# Side-chain swaps in a nanobody designed against CutA

The target is the bacterial divalent-cation tolerance protein CutA.

Target sequence: MQEEPVGHVVSGETPSLEAAQVVLVYVTAPTPDEGERMAQRLVEERLAACVNVVGGVASFYWWEGLVQREGEVLLLVKTRAAVLERLVARVRELSSYEVPASSALPVVGGNPEYLRWVVREVRA

Starting nanobody, numbered sequentially along its chain: QLQLVESGGGLVQAGGSLRLSCTASGSVGAAGWFRQGPGKEREFVAVISWYIPYTYYVDSVKGRFTISRDNAKNTLYLQMNSLKSEDTAVYYCAAVADDDDINIMWGKGTRVTVSS

All structures here are computer models, and the effects on binding are predicted from them, not measured.

## Around target P106, P15 and L17

Binder Y54 rests against target A20, P106 and V108, so is Y54L bad news for binding?

Yes, predicted binding suffers, and the starting design remains the running best. The leucine variant cannot be placed on the target with confidence. A broad aromatic ring may bridge helix residue A20 and the P106 loop in a way that a shorter, branched chain cannot.

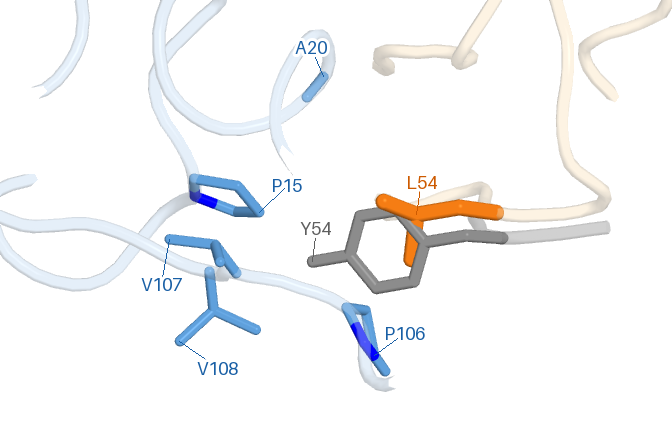
Y54L near target A20, P106 and V108, with the old side chain in gray, the new one in orange and target residues in blue. These views use one predicted model apiece and draw its polar contacts as dashes; the discussion ignores those that don't recur across predictions.

What happens if we go with Y56F, where the binder's tyrosine lies against target P15?

Not much: predicted binding is roughly unchanged, and the swap is not kept. Phenylalanine makes no lasting contact with the target, which suggests that neither the hydroxyl nor this touch on P15 contributes much.

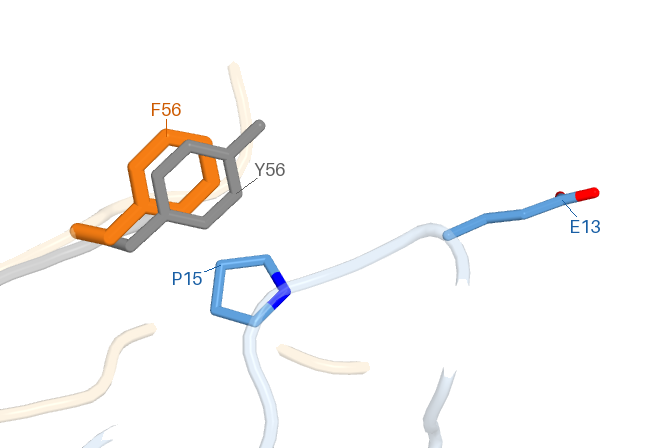
Y56F with target E13 and P15.

Binder A95 only grazes target L17. In which direction does A95M push binding?

Nowhere; computed binding stays put, and alanine stays too. Methionine is much longer yet still only grazes L17, so its extra reach apparently adds no useful packing.

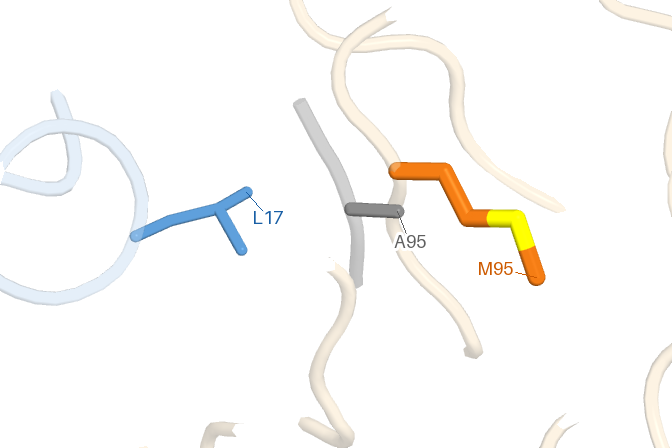
A95M beside target L17.

## Target R80 and the stretch from P15 to Q21

How does G29E alter the interaction, given that the binder's glycine hardly meets target Q21?

The predicted interaction is enhanced, and this variant becomes the running best. E29 forms a salt bridge with target R80, hydrogen bonds to Q21 and the backbone of A82, and lies against both Q21 and A82. Elsewhere, binder F44 meets target S16, and binder D99 gains a backbone hydrogen bond to target R80. Glutamate probably helps by bringing a negative charge and hydrogen-bond acceptors to partners that glycine, with no side chain, cannot reach.

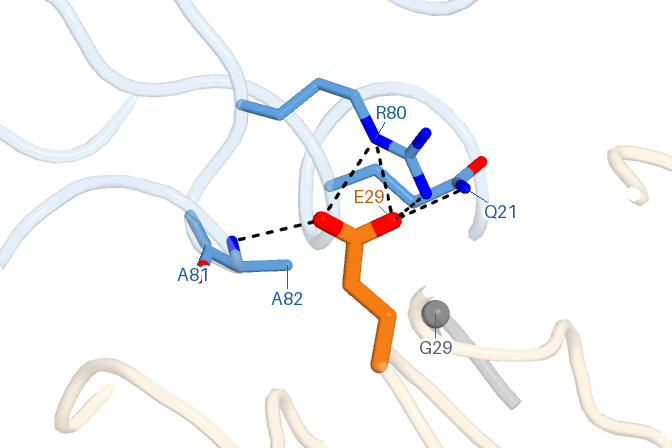
G29E with target Q21, R80, A81 and A82.

I'm deciding whether to order V47L, which replaces a binder valine that sits against target S16 and L17. Is it expected to bind better or worse than the running best?

Neither; the prediction is about the same, so valine stays. Leucine leans on target P15 instead, as does binder Y56, while other contacts fade, including binder Y54 with target A20. The larger hydrophobic chain seems merely to trade one set of contacts for another.

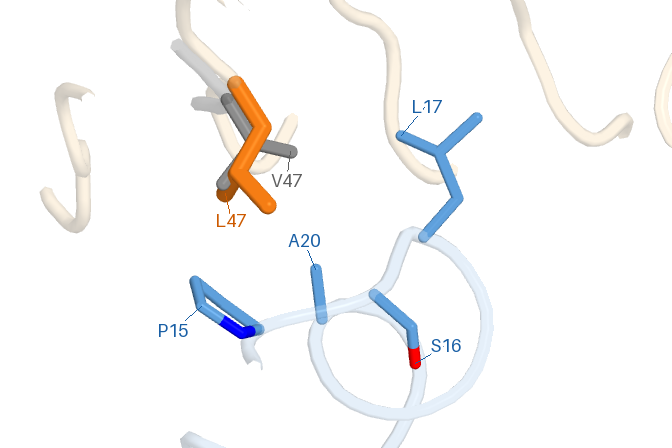
V47L with target P15, S16, L17 and A20.

In the running best, binder Y56 just brushes target S16. Does the Y56R variant still hold on as well?

Yes, just as well in the prediction, though the swap is not carried forward. Arginine hydrogen bonds to S16, and binder I52 picks up target A81. Such a hydrogen bond may gain little over bonding to water, and the similar result with phenylalanine points to a tolerant position.

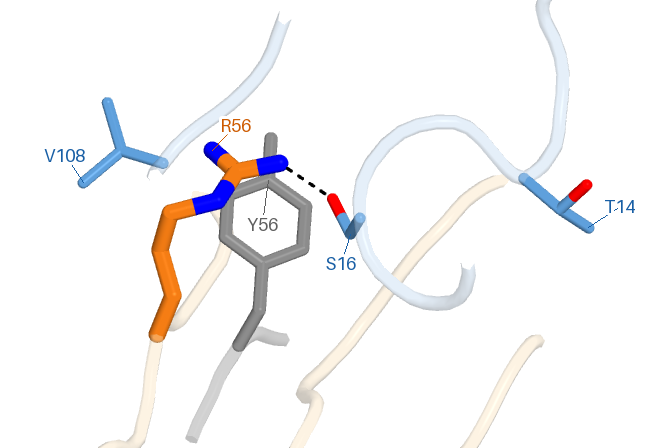
Y56R with target T14, S16 and V108.

V47E puts a charge where the binder's valine touches target S16 and L17. Honestly, is that bad news?

No, it is good news: predicted binding rises, and V47E joins G29E in the running best. Glutamate hydrogen bonds to target H8 and rests against A20. Binder F34 gains target P15, binder Y54 gains target A19, binder I104 moves from target L17 to S16, and binder F44 loses target S16. Since leucine brings no gain, size alone is an unlikely explanation; the polar tip or the repacking around it may be responsible.

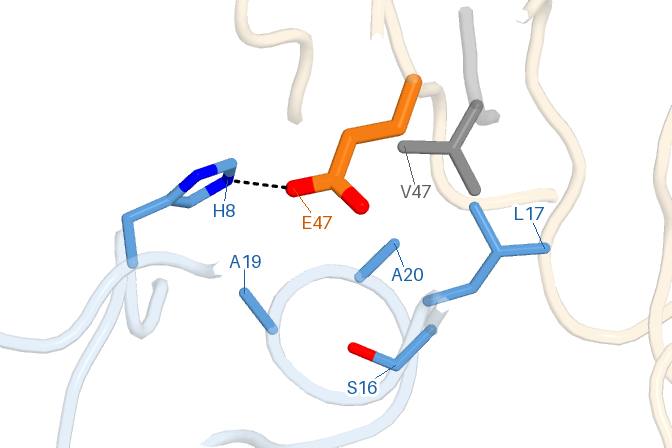
V47E with target H8, S16, L17, A19 and A20.

## Target loops and the helix at V119

What happens to binding with I104W, at a binder isoleucine that lies against target P15 and S16?

It gets weaker in the model, so isoleucine stays. Tryptophan finds no stable contact and the binder shifts on the target. Binder S49 gains packing with target A20, but binder E47 loses it, and binder Y54 comes away from target P106. The bulky ring probably does not fit the original arrangement.

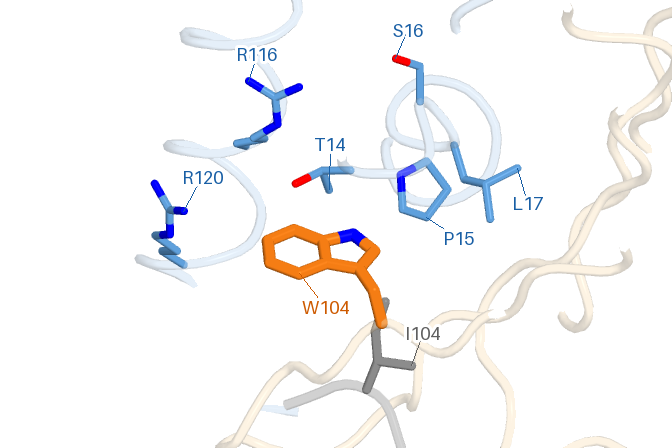
I104W with target P15, S16, L17, R116 and R120.

Binder Y54 now covers target A19, A20, P106 and V108. Which way does Y54M push binding?

Sharply downward, by prediction, and the swap is dropped. The variant has no reliable modelled placement. Methionine, like leucine, is hydrophobic, so this patch seems to need something more from tyrosine, plausibly its flat ring.

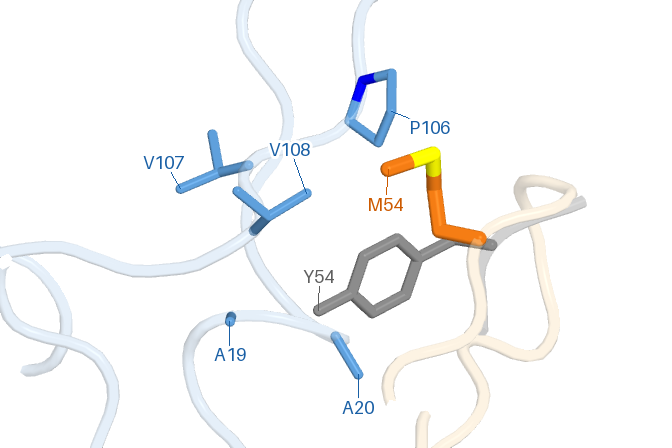
Y54M, with the variant laid onto the earlier design's pose, near target A19, A20, P106 and V108.

Binder D101 has no consistent contact with the target. How does D101P change the interaction?

The computed interaction is enhanced, and D101P joins G29E and V47E in the running best. Proline nestles against target R80 and V119, and its backbone hydrogen bonds to Q21. The backbone hydrogen bond to target R80 passes from binder D99 to D98, and binder S49 settles against target A20, while binder D100 and I102 let go of target A124 and V119, respectively. Proline likely supplies nonpolar surface and may also stiffen this binder loop in a useful shape.

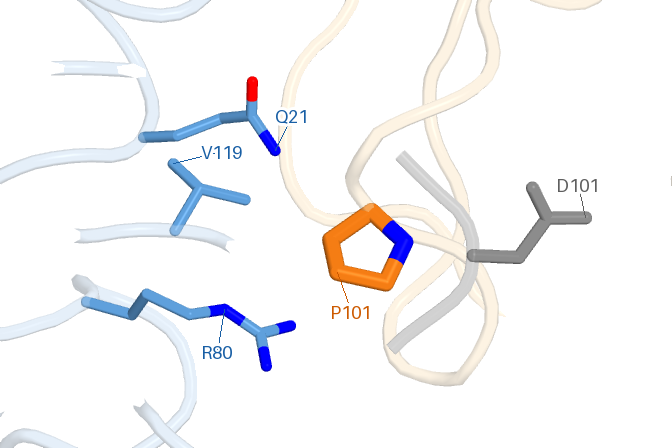
D101P, with the old binder laid onto the new pose, near target Q21, R80 and V119.

## Binder positions facing target A20

Binder S49 sits against target A20 and hydrogen bonds to its backbone. If I order S49T, should I expect better or worse binding than the running best?

Far worse; predicted binding drops steeply, and serine stays. No trustworthy pose emerges. Threonine keeps a hydroxyl but adds a methyl group, which may be too much so close to the target backbone.

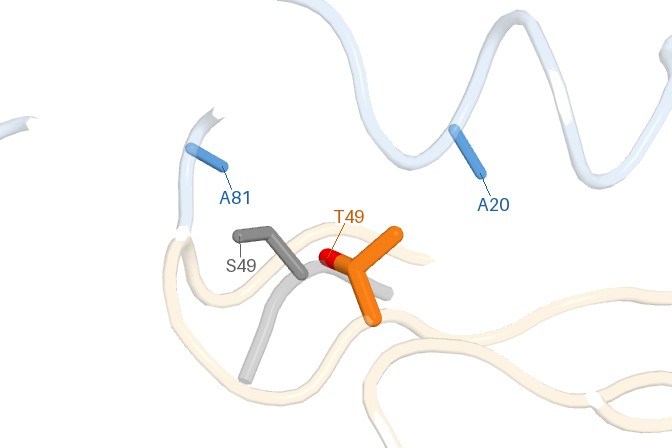
S49T with target A20 and A81.

Does S49G, which removes the binder side chain bonded to target A20, hold on as well as before?

No, it is predicted to hold on far less well and is not kept. Glycine only skims A20, and the hydrogen bond is gone. Binder I52 gains target V23 and A81, while binder E29 loses its packing against target R80. Being small is apparently not enough here, and serine's hydroxyl probably matters.

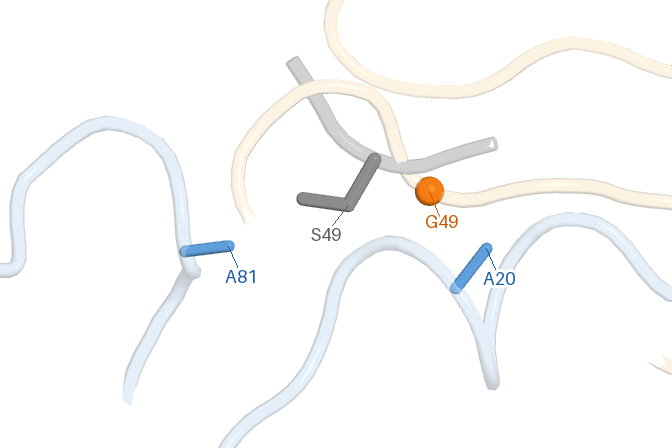
S49G with target A20 and A81.

Binder E47 now rests against target A20. Is going back to valine with E47V bad news?

Yes, modelled binding suffers, so glutamate stays. Valine touches target L17 instead, binder I104 moves back from target S16 to L17, and binder F34 loses target P15. This undoes much of the repacking seen with V47E. The running best no longer shows the hydrogen bond to target H8, so that repacking may be the more important part of glutamate's advantage.

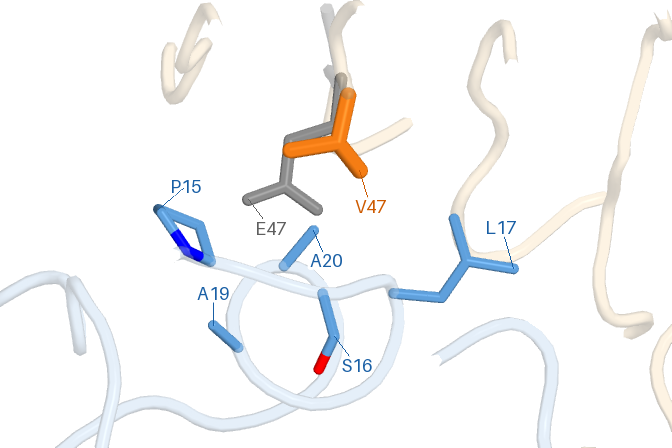
E47V with target P15, S16, L17, A19 and A20.

What happens if we go with S49Y, replacing the binder serine that bonds to the backbone of target A20?

Predicted binding gets much weaker, and the running best stands. The model cannot settle on a placement. Tyrosine carries its hydroxyl at the far end of a large ring, probably too distant to make serine's bond and too bulky for the space.

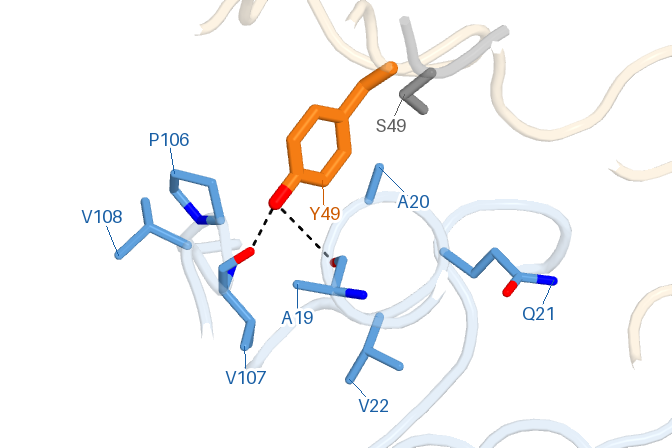
S49Y with target A19, A20, Q21, P106 and V108.

## Beside target L17 and the R80 to A82 segment

Binder A31 makes only glancing contact with target L17. In which direction does A31S move binding?

Neither up nor down in the prediction, and alanine is retained. Serine meets L17 just as lightly. Binder I102 gains a backbone hydrogen bond to target R116, while binder E29 loses its bond to the backbone of target A82. The small addition seems tolerated, and the changes elsewhere may offset one another.

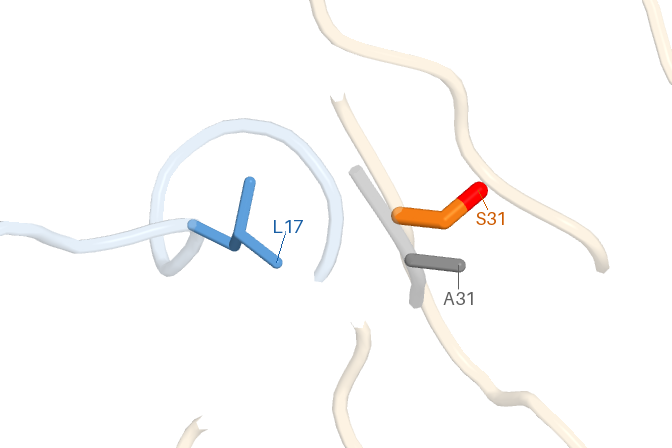
A31S beside target L17.

Binder D98 hydrogen bonds through its backbone to target R80. How does D98E alter the interaction?

It leaves the predicted strength essentially unaltered, so aspartate stays. Glutamate keeps the backbone bond and reaches target A124, but binder E29 loses its hydrogen bonds to target Q21 and A82. Preserving both the charge and the backbone contact may be why the net effect is so small.

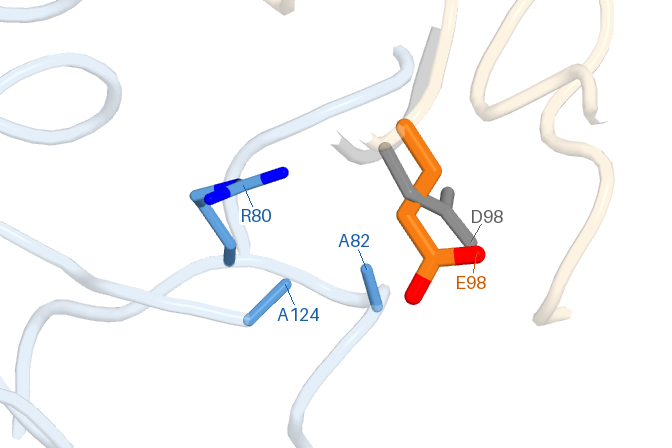
D98E with target R80, A82 and A124.

Suppose I order A31W, at the binder alanine that scarcely reaches target L17. Should I expect it to bind better or worse than the running best?

Much worse, according to the model, and the swap is set aside. There is no dependable pose to inspect. With serine tolerated and tryptophan not, the likely issue is room: light contact with the target need not mean there is an empty pocket to fill.

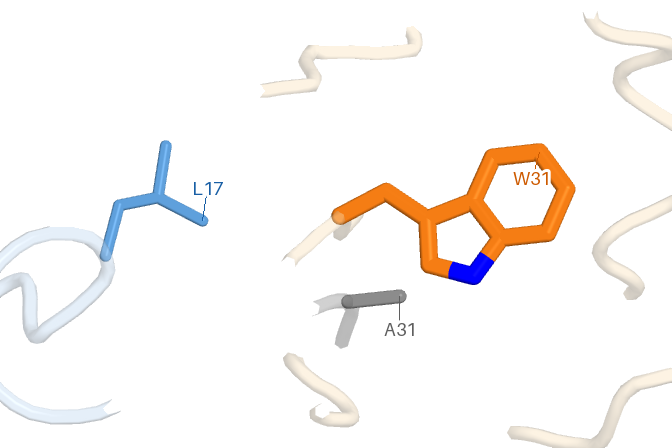
A31W beside target L17.

Binder Y51 lies against target A81 and A82. Does the Y51L variant still hold on as well?

No, it is predicted to hold on less well, and tyrosine stays. Leucine touches the same alanines, so its own contacts do not explain the drop. Binder I52 gains target A81, but binder E29 loses its packing with target R80 and its bond to the A82 backbone, so the tyrosine may help keep that network in place.

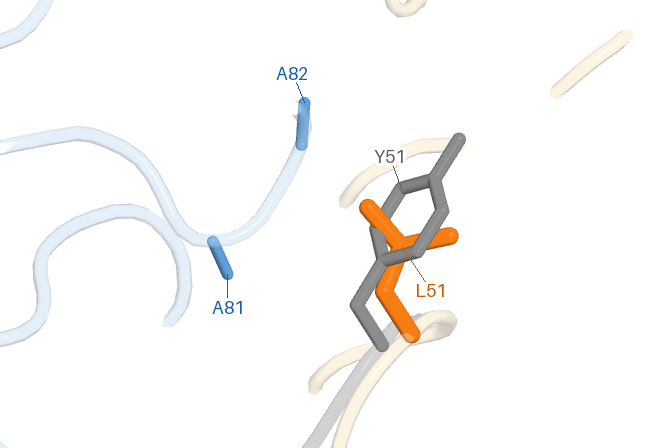
Y51L with target A81 and A82.

## The whole interface

The best design overall carries G29E, V47E and D101P. It is predicted to bind far better than the start, with moderate confidence in the modelled interface.

Final sequence: QLQLVESGGGLVQAGGSLRLSCTASGSVEAAGWFRQGPGKEREFVAEISWYIPYTYYVDSVKGRFTISRDNAKNTLYLQMNSLKSEDTAVYYCAAVADDDPINIMWGKGTRVTVSS

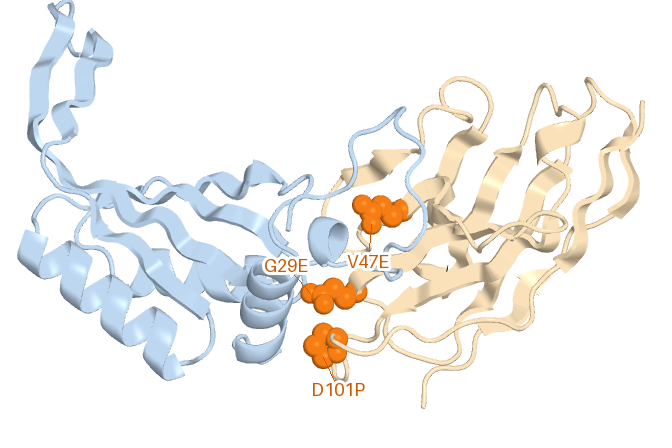
The whole final complex, with the target in pale blue, the binder in pale orange and the side chains changed by G29E, V47E and D101P as orange spheres.

The predictions favor a binder that engages the target helix at A19 to Q21 together with the R80 to A82 segment and the P106 loop. Around target Q21 and R80, they favor glutamate at binder position 29, for a salt bridge and hydrogen bonds, and proline at 101, for compact packing that extends to target V119. Around target A20, they favor glutamate at binder position 47, serine's small hydrogen-bonding side chain at 49, and tyrosine at 54 to span across to target P106 and V108. Tyrosine is also preferred to leucine at binder position 51, over target A81 and A82.

The swaps tried at binder positions 56, 95 and 98 make little predicted difference, even when they add a contact. The models argue against replacing binder Y51 or Y54 with nonaromatic chains, enlarging or removing the side chain at 49, returning to valine at 47, and putting tryptophan at 31 or 104.